# Side-chain replacements in a nanobody against Arabidopsis LPXK

The target was the probable mitochondrial tetraacyldisaccharide 4'-kinase (LPXK) of Arabidopsis thaliana, represented by this sequence: IASSLYGVALQIRRSLYRYSLLQKHRLPVPVISVGNLSWGGNGKTPMVEYISQFLVDSGLTPLILTRGYAGGDEVKMLERHLRGGPVKIGVGANRAATAALFLDKYGCVDSSSLRSFFDLHERAQVWTISEKIGCIILDDGMQHWSLSRDLEIVMLNGLNPWGNGHLMPHGPLREPLLALERADVAVVHHVDLITKQSLRDIENMIQGFKKSIPIFYSKMVPKYLFDVKNARSHVALEALRCASVLCVSAIGSADAFVKSIEMTGAHYVDRLDFSDHHLFEAEDVETMSRRAKGLEHKSNCKPIIVVTEKDYDRDPEILKCLDSYTVLVLCSELQITPILETDVDSFNYTLMKALAAKFYVSS

The starting binder was a 124-residue nanobody (VHH): QVQLVESGGGVVQPGRSLRLSCAASGFTFSDMAMAWYRQAPGKQRELVAFISSGSDWINYADSVKGRFTISRDNSKNTMYLQMNSLKPEDTAVYYCARVKLFEASGHYRVFDYWGQGTQVTVSS

In silico complex, binder last:
């Protein structure tokens, strides 16, 4: 009953916008929305980071807008990853108000300068316009209809793209699948962890709702580790080769994490899984220590404890209490996975084309 | 109407403790980050502590770290500030504030509602 009432409320909201009874705010810079149709594991936050870094490398300063859900770990992770660069991360329930206040505070690149940037960038020249905000990225923006966007990217978890097919609270869907008609681009995440048949089934479902939608593919790629006692440290993945590793996580995708560690060439991999979003306590640290000691005895070598970035960012200090063991944080990045050699360039081109289009035909 | 009502202030000797409370009404408290500010006579308001809506993101001013603890009870729509080891320089009017938006780096915060304040005086 609650899911049916939720579905009716969504339909009313959709009709209000369809018949122009509610108005969308237009912002003076290009707006990219990264969202999903269901909760959990679909690569939304890593994609926001990917796009942010691409824009910075191209010479634009992005502003990321997010509501900052309970947990807060993804926003903390974004800030830690983007710290030291020009990216601004604004947290607030009202995205339009947050955008306005940040544009006022940090400045907004004017339309003529943005038009010139896109003209020059197409000629393959590196050009930095300004430290002023030149683009906005809506983190989890698909359900935020009150802002006009220039590109709607929908992330889908390849491992579980549809959940049980039901809206909340019966299932994980935030909107009916028909909402895919609003997407400009679909990205299937975790494609390295699914079969080709599953991928084809997902593609067919997407195309059933929007026939000509471009579909791209992504995965998480481990890059390096750092020691919890020195977040500036950089430990090569090769440090795990032939090691005994205890994987500790409190995330929704623990299997994907453990598989990533197994692929590094670790000799022995054990795991300690906590419930998603679990905040580690002193009792948990003692459990980790006991499990590591047991593994040490079994393997005749001192194990390395590895955690996810989300677990680290929830409470960086608690993990430092494991004095007897090396505790490393696995750092991964989203990668656009080419099915053809050109898929990466095609995705980045799609981003730039959509941003540029804001300046050619507007009413 | 948004209302923020502080309580728990008073006069205490140095080294003692106080617990401030902020009762919130007129909005969905569990959706909003909150903060404590203070203002000593002749000085500008300064941030004392910040707490996110889920209590998972907490910041303190350097001057109060280790002595003050911010917390919240979303079921009671109330925020707290436990102030231990009080010093004369902690004497100020303490304000409860609602956070409208903030920058993740901590460089920028915007507050939209303030309480009336509660006086804390630390003197021998």
């Amino acid at each position: 009953i609650a899911s049916s009432l939720y579905g009716v409320a969504l339909q009313i909201r959709r009709s209000l916008y369809r018949y122009s009874l509610l108005q969308k705010h237009r912002l003076p810079v290009p707006v990219i929305s990264v969202g999903n149709l269901s909760w959990g594991g679909n690569g939304k936050t890593p994609m926001v980071e990917y796009i942010s870094q691409f824009l910075v490398d191209s010479g634009l300063t992005p502003l990321i807008l997010t509501r900052g859900y309970a947990g807060g770990d993804e926003v903390k992770m974004l800030e830690r990853h983007l710290r030291g660069g020009p990216v601004k991360i604004g947290v607030g329930a009202n995205r339009a108000a947050t955008a306005a206040l940040f544009l006022d505070k940090y400045g907004c690149v004017d339309s003529s300068s943005l038009r010139s940037f896109f003209d020059l960038h197409e000629r393959a020249q590196v050009w930095t316009i300004s430290e002023k905000i030149g683009c906005i990225i809506l983190d989890d923006g698909m359900q935020h209809w009150s802002l006009s966007r220039d590109l709607e990217i929908v992330m889908l978890n390849g491992l579980n793209p549809w959940g049980n097919g039901h809206l909340m609270p019966h299932g994980p869907l935030r909107e009916p699948l028909l909402a895919l008609e609003r997407a400009d681009v679909a990205v299937v995440h975790h494609v390295d962890l699914i079969t080709k048949q599953s991928l084809r089934d997902i593609e067919n479902m997407i195309q059933g709702f929007k026939k000509s939608i471009p579909i791209f593919y992504s995965k998480m790629v481990p890059k390096y580790l750092f020691d919890v006692k020195n977040a500036r440290s950089h430990v090569a993945l090769e440090a795990l080769r032939c090691a005994s590793v205890l994987c500790v996580s409190a995330i929704g995708s623990a299997d994907a994490f453990v598989k990533s560690i197994e692929m590094t060439g670790a000799h022995y991999v054990d795991r300690l899984d906590f419930s998603d979003h679990h905040l580690f306590e002193a009792e948990d640290v003692e459990t980790m220590s006991r499990r590591a000691k047991g593994l040490e005895h079994k393997s005749n070598c001192k194990p390395i404890i590895v955690v996810t970035e989300k677990d680290y960012d929830r409470d960086p200090e608690i993990l430092k209490c494991l004095d007897s063991y090396t505790v490393l944080v696995l750092c991964s990045e989203l990668q656009i996975t080419p099915i053809l050699e050109t898929d990466v360039d095609s995705f980045n081109y799609t981003l730039m084309k959509a941003l540029a289009a804001k300046f050619y035909v507007s009413s | 109407q948004v209302q923020l009502v502080e309580s728990g202030g008073g006069v205490v000797q140095p080294g003692r403790s106080l617990r401030l409370s902020c009762a919130a009404s007129g909005f969905t408290f569990s959706d909003m980050a909150m903060a404590w500010y203070r203002q000593a006579p002749g000085k500008q308001r300064e941030l004392v502590a910040f707490i996110s809506s889920g209590s998972d993101w907490i910041n303190y001013a350097d001057s109060v770290k280790g002595r003050f603890t911010i917390s919240r009870d979303n079921s009671k729509n109330t925020m707290y500030l436990q102030m231990n080891s009080l010093k004369p320089e902690d004497t100020a009017v303490y304000y409860c504030a609602r956070v409208k938006l903030f920058e993740a780096s901590g460089h920028y915060r915007v507050f939209d509602y303030w309480g009336q304040g509660t006086q804390v005086t630390v003197s021998s």

The site combined target helices bearing Val75, Lys76 and Glu79 and Thr98, Leu101, Phe102, Lys105 and Tyr106, a strand running from Lys88 to Val91, and a loop around Gly71 and Gly72. In the starting design, the binder's CDR3 formed backbone hydrogen bonds with the strand and laid side chains against the helical residues, while CDR2 met the loop, Val75 and Lys76. Numbering is sequential along each chain and follows no antibody scheme, and both chains happened to begin with a Leu101 and a Phe102. Nothing was tested at the bench, so all structures and effects on binding are a model's predictions.

Variant 1. Introduced into the starting design, Asp31→Ser + Tyr108→Ile produced a large loss in predicted binding. Binder Asp31, in CDR1, had made no consistent contact, whereas Tyr108, in CDR3, had rested against target Phe102 and Lys105. The variant could not be placed reliably on the target. Removal of the broad tyrosine ring seems the likelier cause, but the two replacements were not separated, and neither was kept.

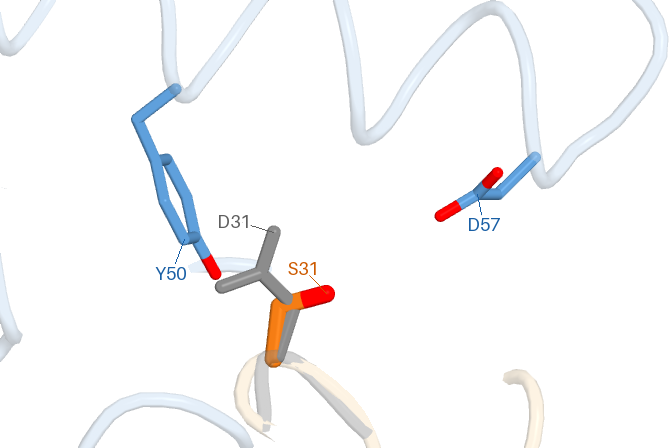
Asp31→Ser is shown with the old binder laid onto the new pose, the old side chain in gray, the new one in orange and target Tyr50 and Asp57 in blue. The close-ups each come from a single predicted structure, whose polar contacts are dashed; the text follows the consensus of the predictions, so the two can differ.

Variant 2. There was reason to expect that Lys100→Phe would make binding much weaker than in the starting design. This CDR3 lysine had leaned on target Leu101, and with phenylalanine no dependable binding arrangement emerged. A ring might seem a good partner for leucine, but perhaps only a slender, flexible chain fitted here. Lysine was retained.

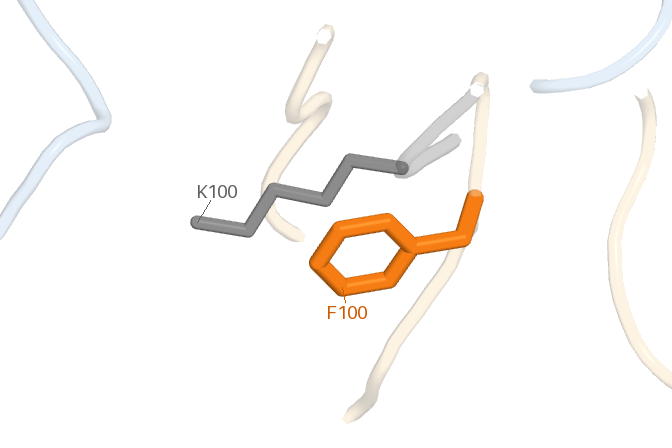
Lys100→Phe is shown with the old binder superimposed on the new pose and no target residue near enough to draw.

Variant 3. The Leu101→His variant was predicted to be a worse binder than the starting design. The binder's CDR3 leucine had sat against target Thr98, Leu101 and Phe102. Histidine kept the first two, reached target Ala97 and hydrogen-bonded to Thr98, but it lost Phe102, and binder Lys100 and Val110 both came away from target Leu101. The new hydrogen bond apparently did not repay the lost nonpolar packing, and histidine was dropped.

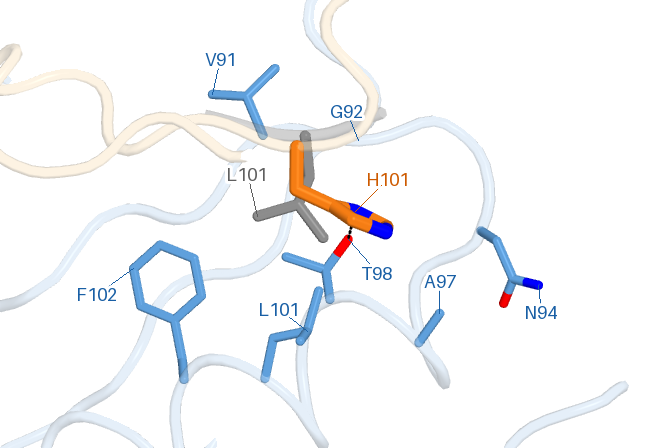
Leu101→His is shown among target residues including Ala97, Thr98, Leu101 and Phe102.

Variant 4. With Trp57→Glu + Glu103→Gln + Tyr108→Ile, the modelled hold of the starting design loosened greatly. Binder Trp57, in CDR2, had covered target Val75 and Lys76. In CDR3, Glu103 had touched target Phe102 and hydrogen-bonded to Tyr106, while Tyr108 had met target Phe102 and Lys105. The new placement was too uncertain to interpret. Losing two aromatic side chains plausibly stripped away much packing surface, though no single replacement could be blamed. All three were discarded.

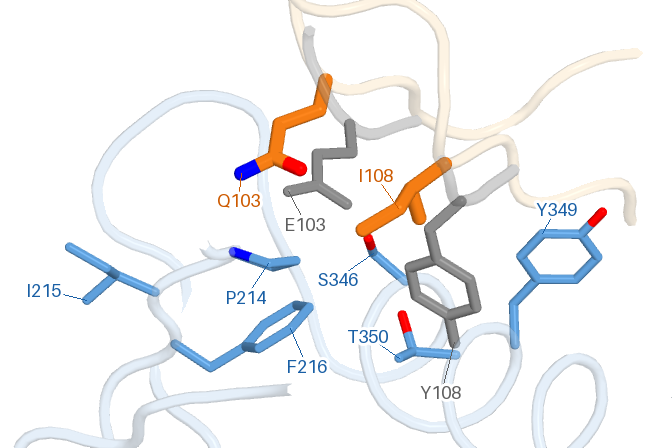
Tyr108→Ile and Glu103→Gln are shown near target Pro214, Ile215, Phe216 and Tyr349, with the old binder laid onto the new pose.

Variant 5. Placed in the starting design, Leu101→Lys caused a steep loss in computed binding. Where the leucine had nestled against target Thr98, Leu101 and Phe102, lysine left the binder without a credible docking position. A long, charged side chain was probably costly to bury on this mostly nonpolar patch. The starting design remained the best so far.

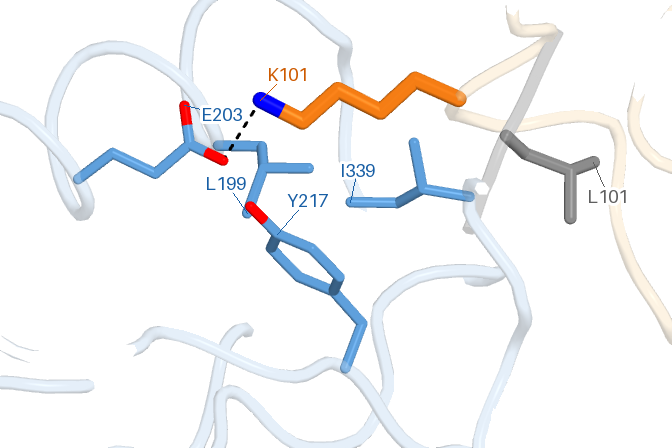
Leu101→Lys is shown near target Leu199, Glu203, Tyr217 and Ile339, with the old binder overlaid on the new pose.

Variant 6. Leu101→Val was expected to make binding stronger than in the starting design. Valine touched the same target residues as leucine, namely Thr98, Leu101 and Phe102, so the contacts alone did not explain the gain. Alongside histidine and lysine, the result suggested that the patch preferred a nonpolar partner, with the shorter, less flexible valine perhaps fitting more easily. This became the best design so far.

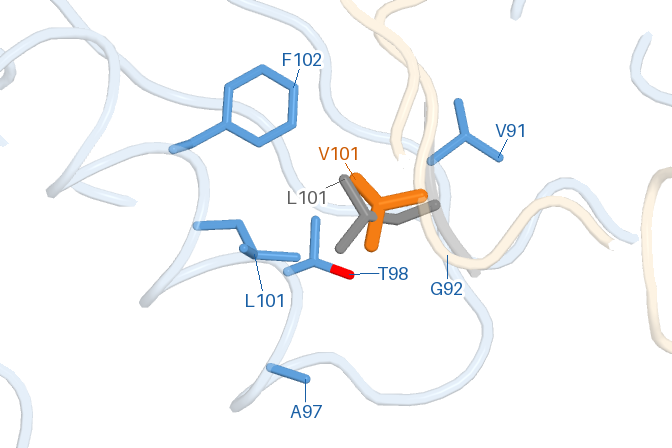
Leu101→Val is shown with target Val91, Gly92, Ala97, Thr98, Leu101 and Phe102.

Variant 7. The Ala104→Val + His107→Lys variant was, by prediction, a better binder than the best design so far. At binder position 104 in CDR3, valine preserved alanine's packing against target Glu79 and Ile89 and its backbone hydrogen bond with Ile89. Binder residue 107 only grazed target Tyr106, before and after. Valine may have filled the space beside the strand more fully, but a contribution from lysine could not be excluded. Both replacements were carried forward with Val101.

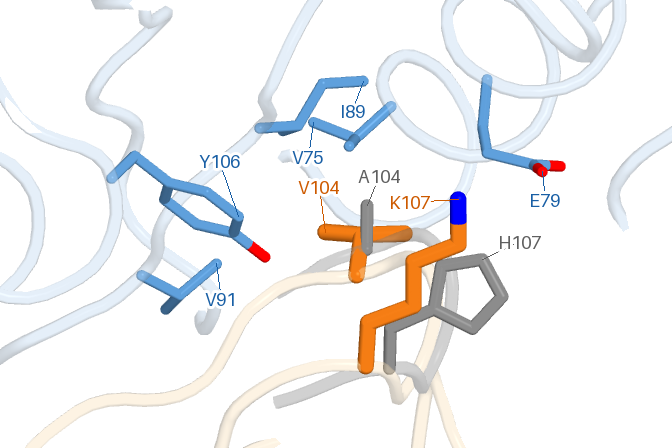
Ala104→Val + His107→Lys is shown with target Val75, Glu79, Ile89, Val91 and Tyr106.

Variant 8. With Ser53→Ile, the predicted hold on the target was about the same as for the best design so far. The CDR2 serine had only brushed target Gly68 and Tyr69, whereas isoleucine settled against Tyr69. However, binder Asp56 lost its packing with target Gly72 and its backbone hydrogen bond to Lys76, and binder Trp57 lost target Val75. The gain and losses may have cancelled, and serine stayed.

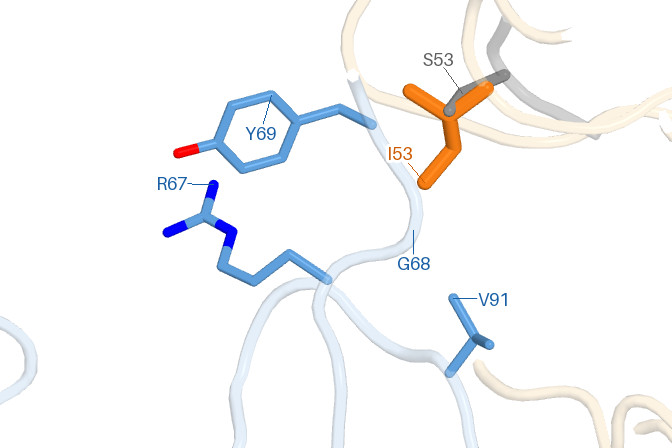
Ser53→Ile is shown with target Arg67, Gly68, Tyr69 and Val91.

Variant 9. Introduced into the best design so far, Phe102→Val produced a large predicted loss in binding. The binder's Phe102, in CDR3, had both packed against target Val91 and shared a backbone hydrogen bond with it. The variant yielded no trustworthy complex. Valine can form the same backbone bond in principle, so the side chain presumably mattered in supporting that pairing. The replacement was set aside.

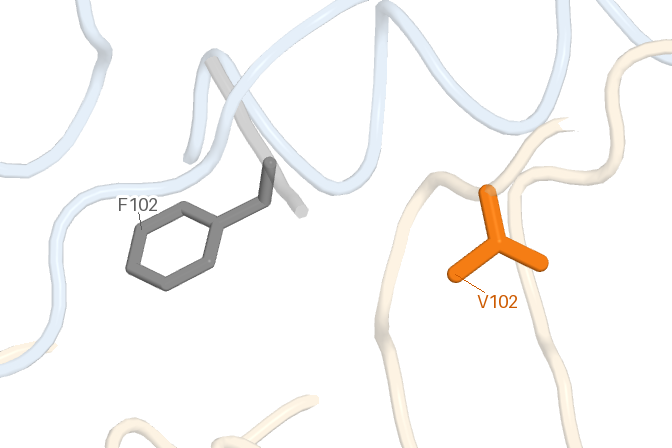
Phe102→Val is shown with the old binder laid onto the new pose and no target residue within drawing distance.

Variant 10. There was reason to expect far weaker binding from Phe102→Met than from the best design so far. The binder's position again became uncertain, leaving nothing to compare with the earlier contacts to target Val91. Methionine is nonpolar and nearer to phenylalanine in size, which suggested that a flat, rigid shape counted as well. It was not adopted.

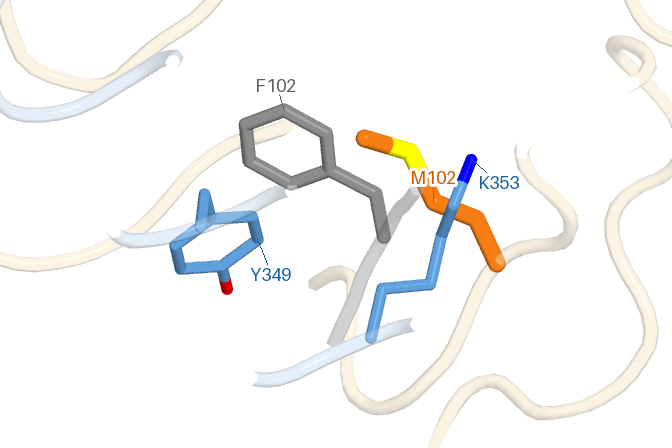
Phe102→Met is shown near target Tyr349 and Lys353, with the old binder superimposed on the new pose.

Variant 11. The Phe102→Trp variant was computed to be a better binder than the best design so far. Tryptophan kept both the backbone hydrogen bond and the packing with target Val91, although binder Asp56 lost its packing against target Gly72. No new partner accounted for the gain, but the broader indole ring may have covered Val91 more completely. Trp102 was carried forward.

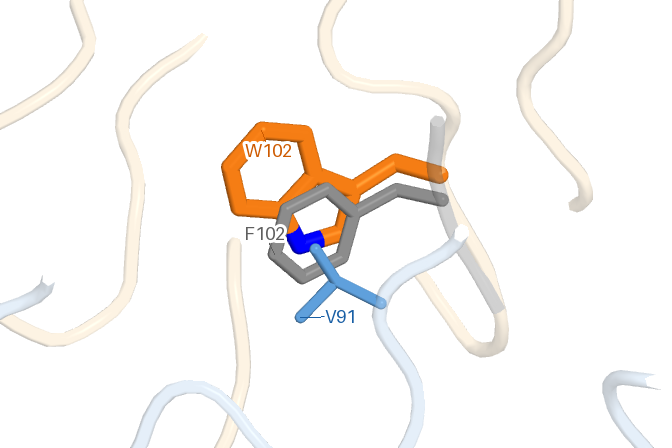
Phe102→Trp is shown beside target Val91.

Variant 12. With Glu103→Phe + Tyr108→Ile, the predicted hold of the best design so far loosened sharply. Binder Glu103 had lain against target Phe102 and Tyr106, hydrogen-bonding to the latter. Binder Tyr108 by now contacted target Leu101, Phe102 and Lys105 and hydrogen-bonded to the Leu101 backbone. Neither new side chain could make such bonds, and no reliable placement was found. Every variant containing Tyr108→Ile had fared very poorly, which cast suspicion on it, but none had isolated it. The pair was rejected.

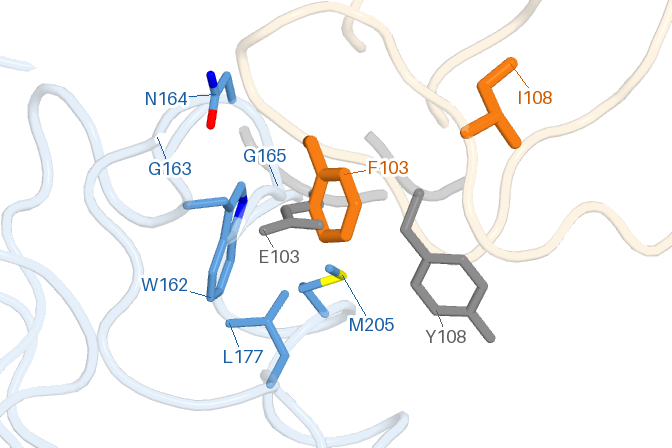
Glu103→Phe + Tyr108→Ile is shown near target Trp162, Asn164, Leu177 and Met205, with the old binder overlaid on the new pose.

Variant 13. Made in the best design so far, Trp102→Tyr brought a large loss in modelled binding. The tryptophan's pairing with target Val91 gave way to an unresolved binding arrangement. An aromatic ring was evidently not sufficient. Since phenylalanine had been tolerated, tyrosine's hydroxyl may have been crowded or poorly solvated, though no contacts were available to confirm this. Tryptophan stayed.

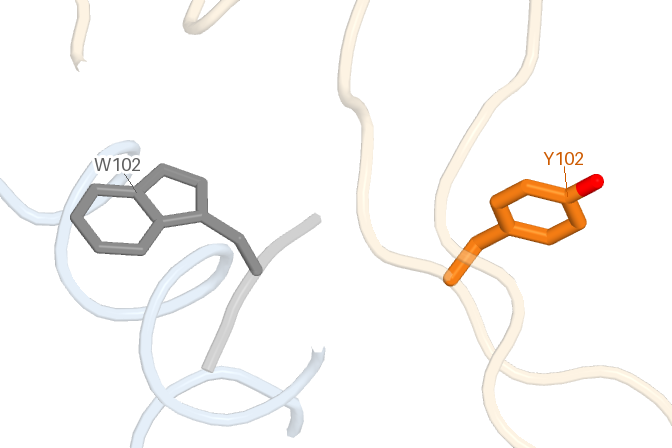
Trp102→Tyr is shown with the old binder laid onto the new pose and no target residue close enough to appear.

Variant 14. Val104→Phe was expected to make binding weaker than in the best design so far. Phenylalanine retained the packing with target Glu79 and Ile89 and the backbone bond to Ile89, and it also reached target Val75 and Val91. Elsewhere, binder Asp31 gained a salt bridge with target Arg67, while binder Val110 lost target Leu101. The added contacts did not explain a decline, but the bulky ring may have pushed CDR3 out of its preferred seat. Valine was retained.

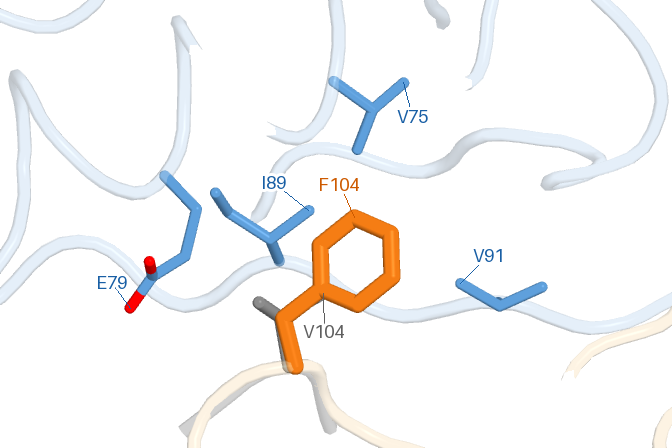
Val104→Phe is shown with target Val75, Glu79, Ile89 and Val91.

The best design overall was variant 11, which carried Leu101→Val + Phe102→Trp + Ala104→Val + His107→Lys. It was predicted to bind far better than the start, with a confidently modelled interface.

Its sequence was: QVQLVESGGGVVQPGRSLRLSCAASGFTFSDMAMAWYRQAPGKQRELVAFISSGSDWINYADSVKGRFTISRDNSKNTMYLQMNSLKPEDTAVYYCARVKVWEVSGKYRVFDYWGQGTQVTVSS

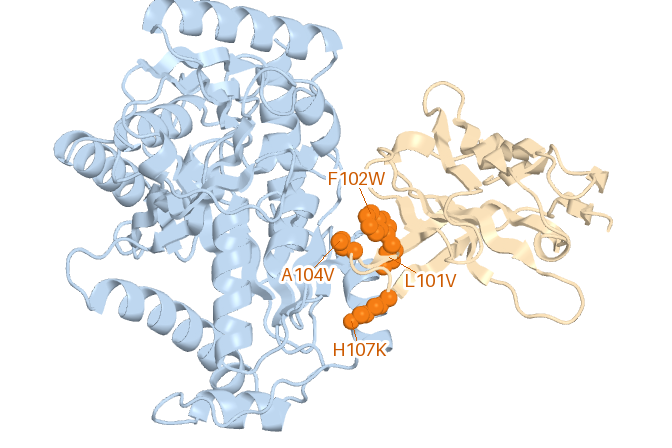
The whole final complex is shown with the target in pale blue, the binder in pale orange and the side chains that differ from the start as orange spheres.

Against this target, the predictions favored a CDR3 that paired its backbone with the target strand, through binder position 102 at Val91 and position 104 at Ile89. Tryptophan did best at 102, followed by phenylalanine. A small nonpolar residue suited 104, although valine's advantage was seen only together with Lys107. At binder position 101, compact, nonpolar valine was the preferred partner for target Thr98, Leu101 and Phe102.

Around this core, the favored design kept binder Lys100 and Val110 on target Leu101, Glu103 hydrogen-bonded to target Tyr106, and Tyr108 across the same helix. Binder Asp56 and Trp57 held the region around target Lys76, and Asp31 touched target Tyr69. Of these supporting residues, only Lys100 was replaced alone. The predictions argued against phenylalanine at binder positions 100 and 104, histidine or lysine at 101, and valine, methionine or tyrosine at 102, as well as the combinations that removed Tyr108. They favored a closer fit at existing contacts over new contacts gained at the expense of old ones.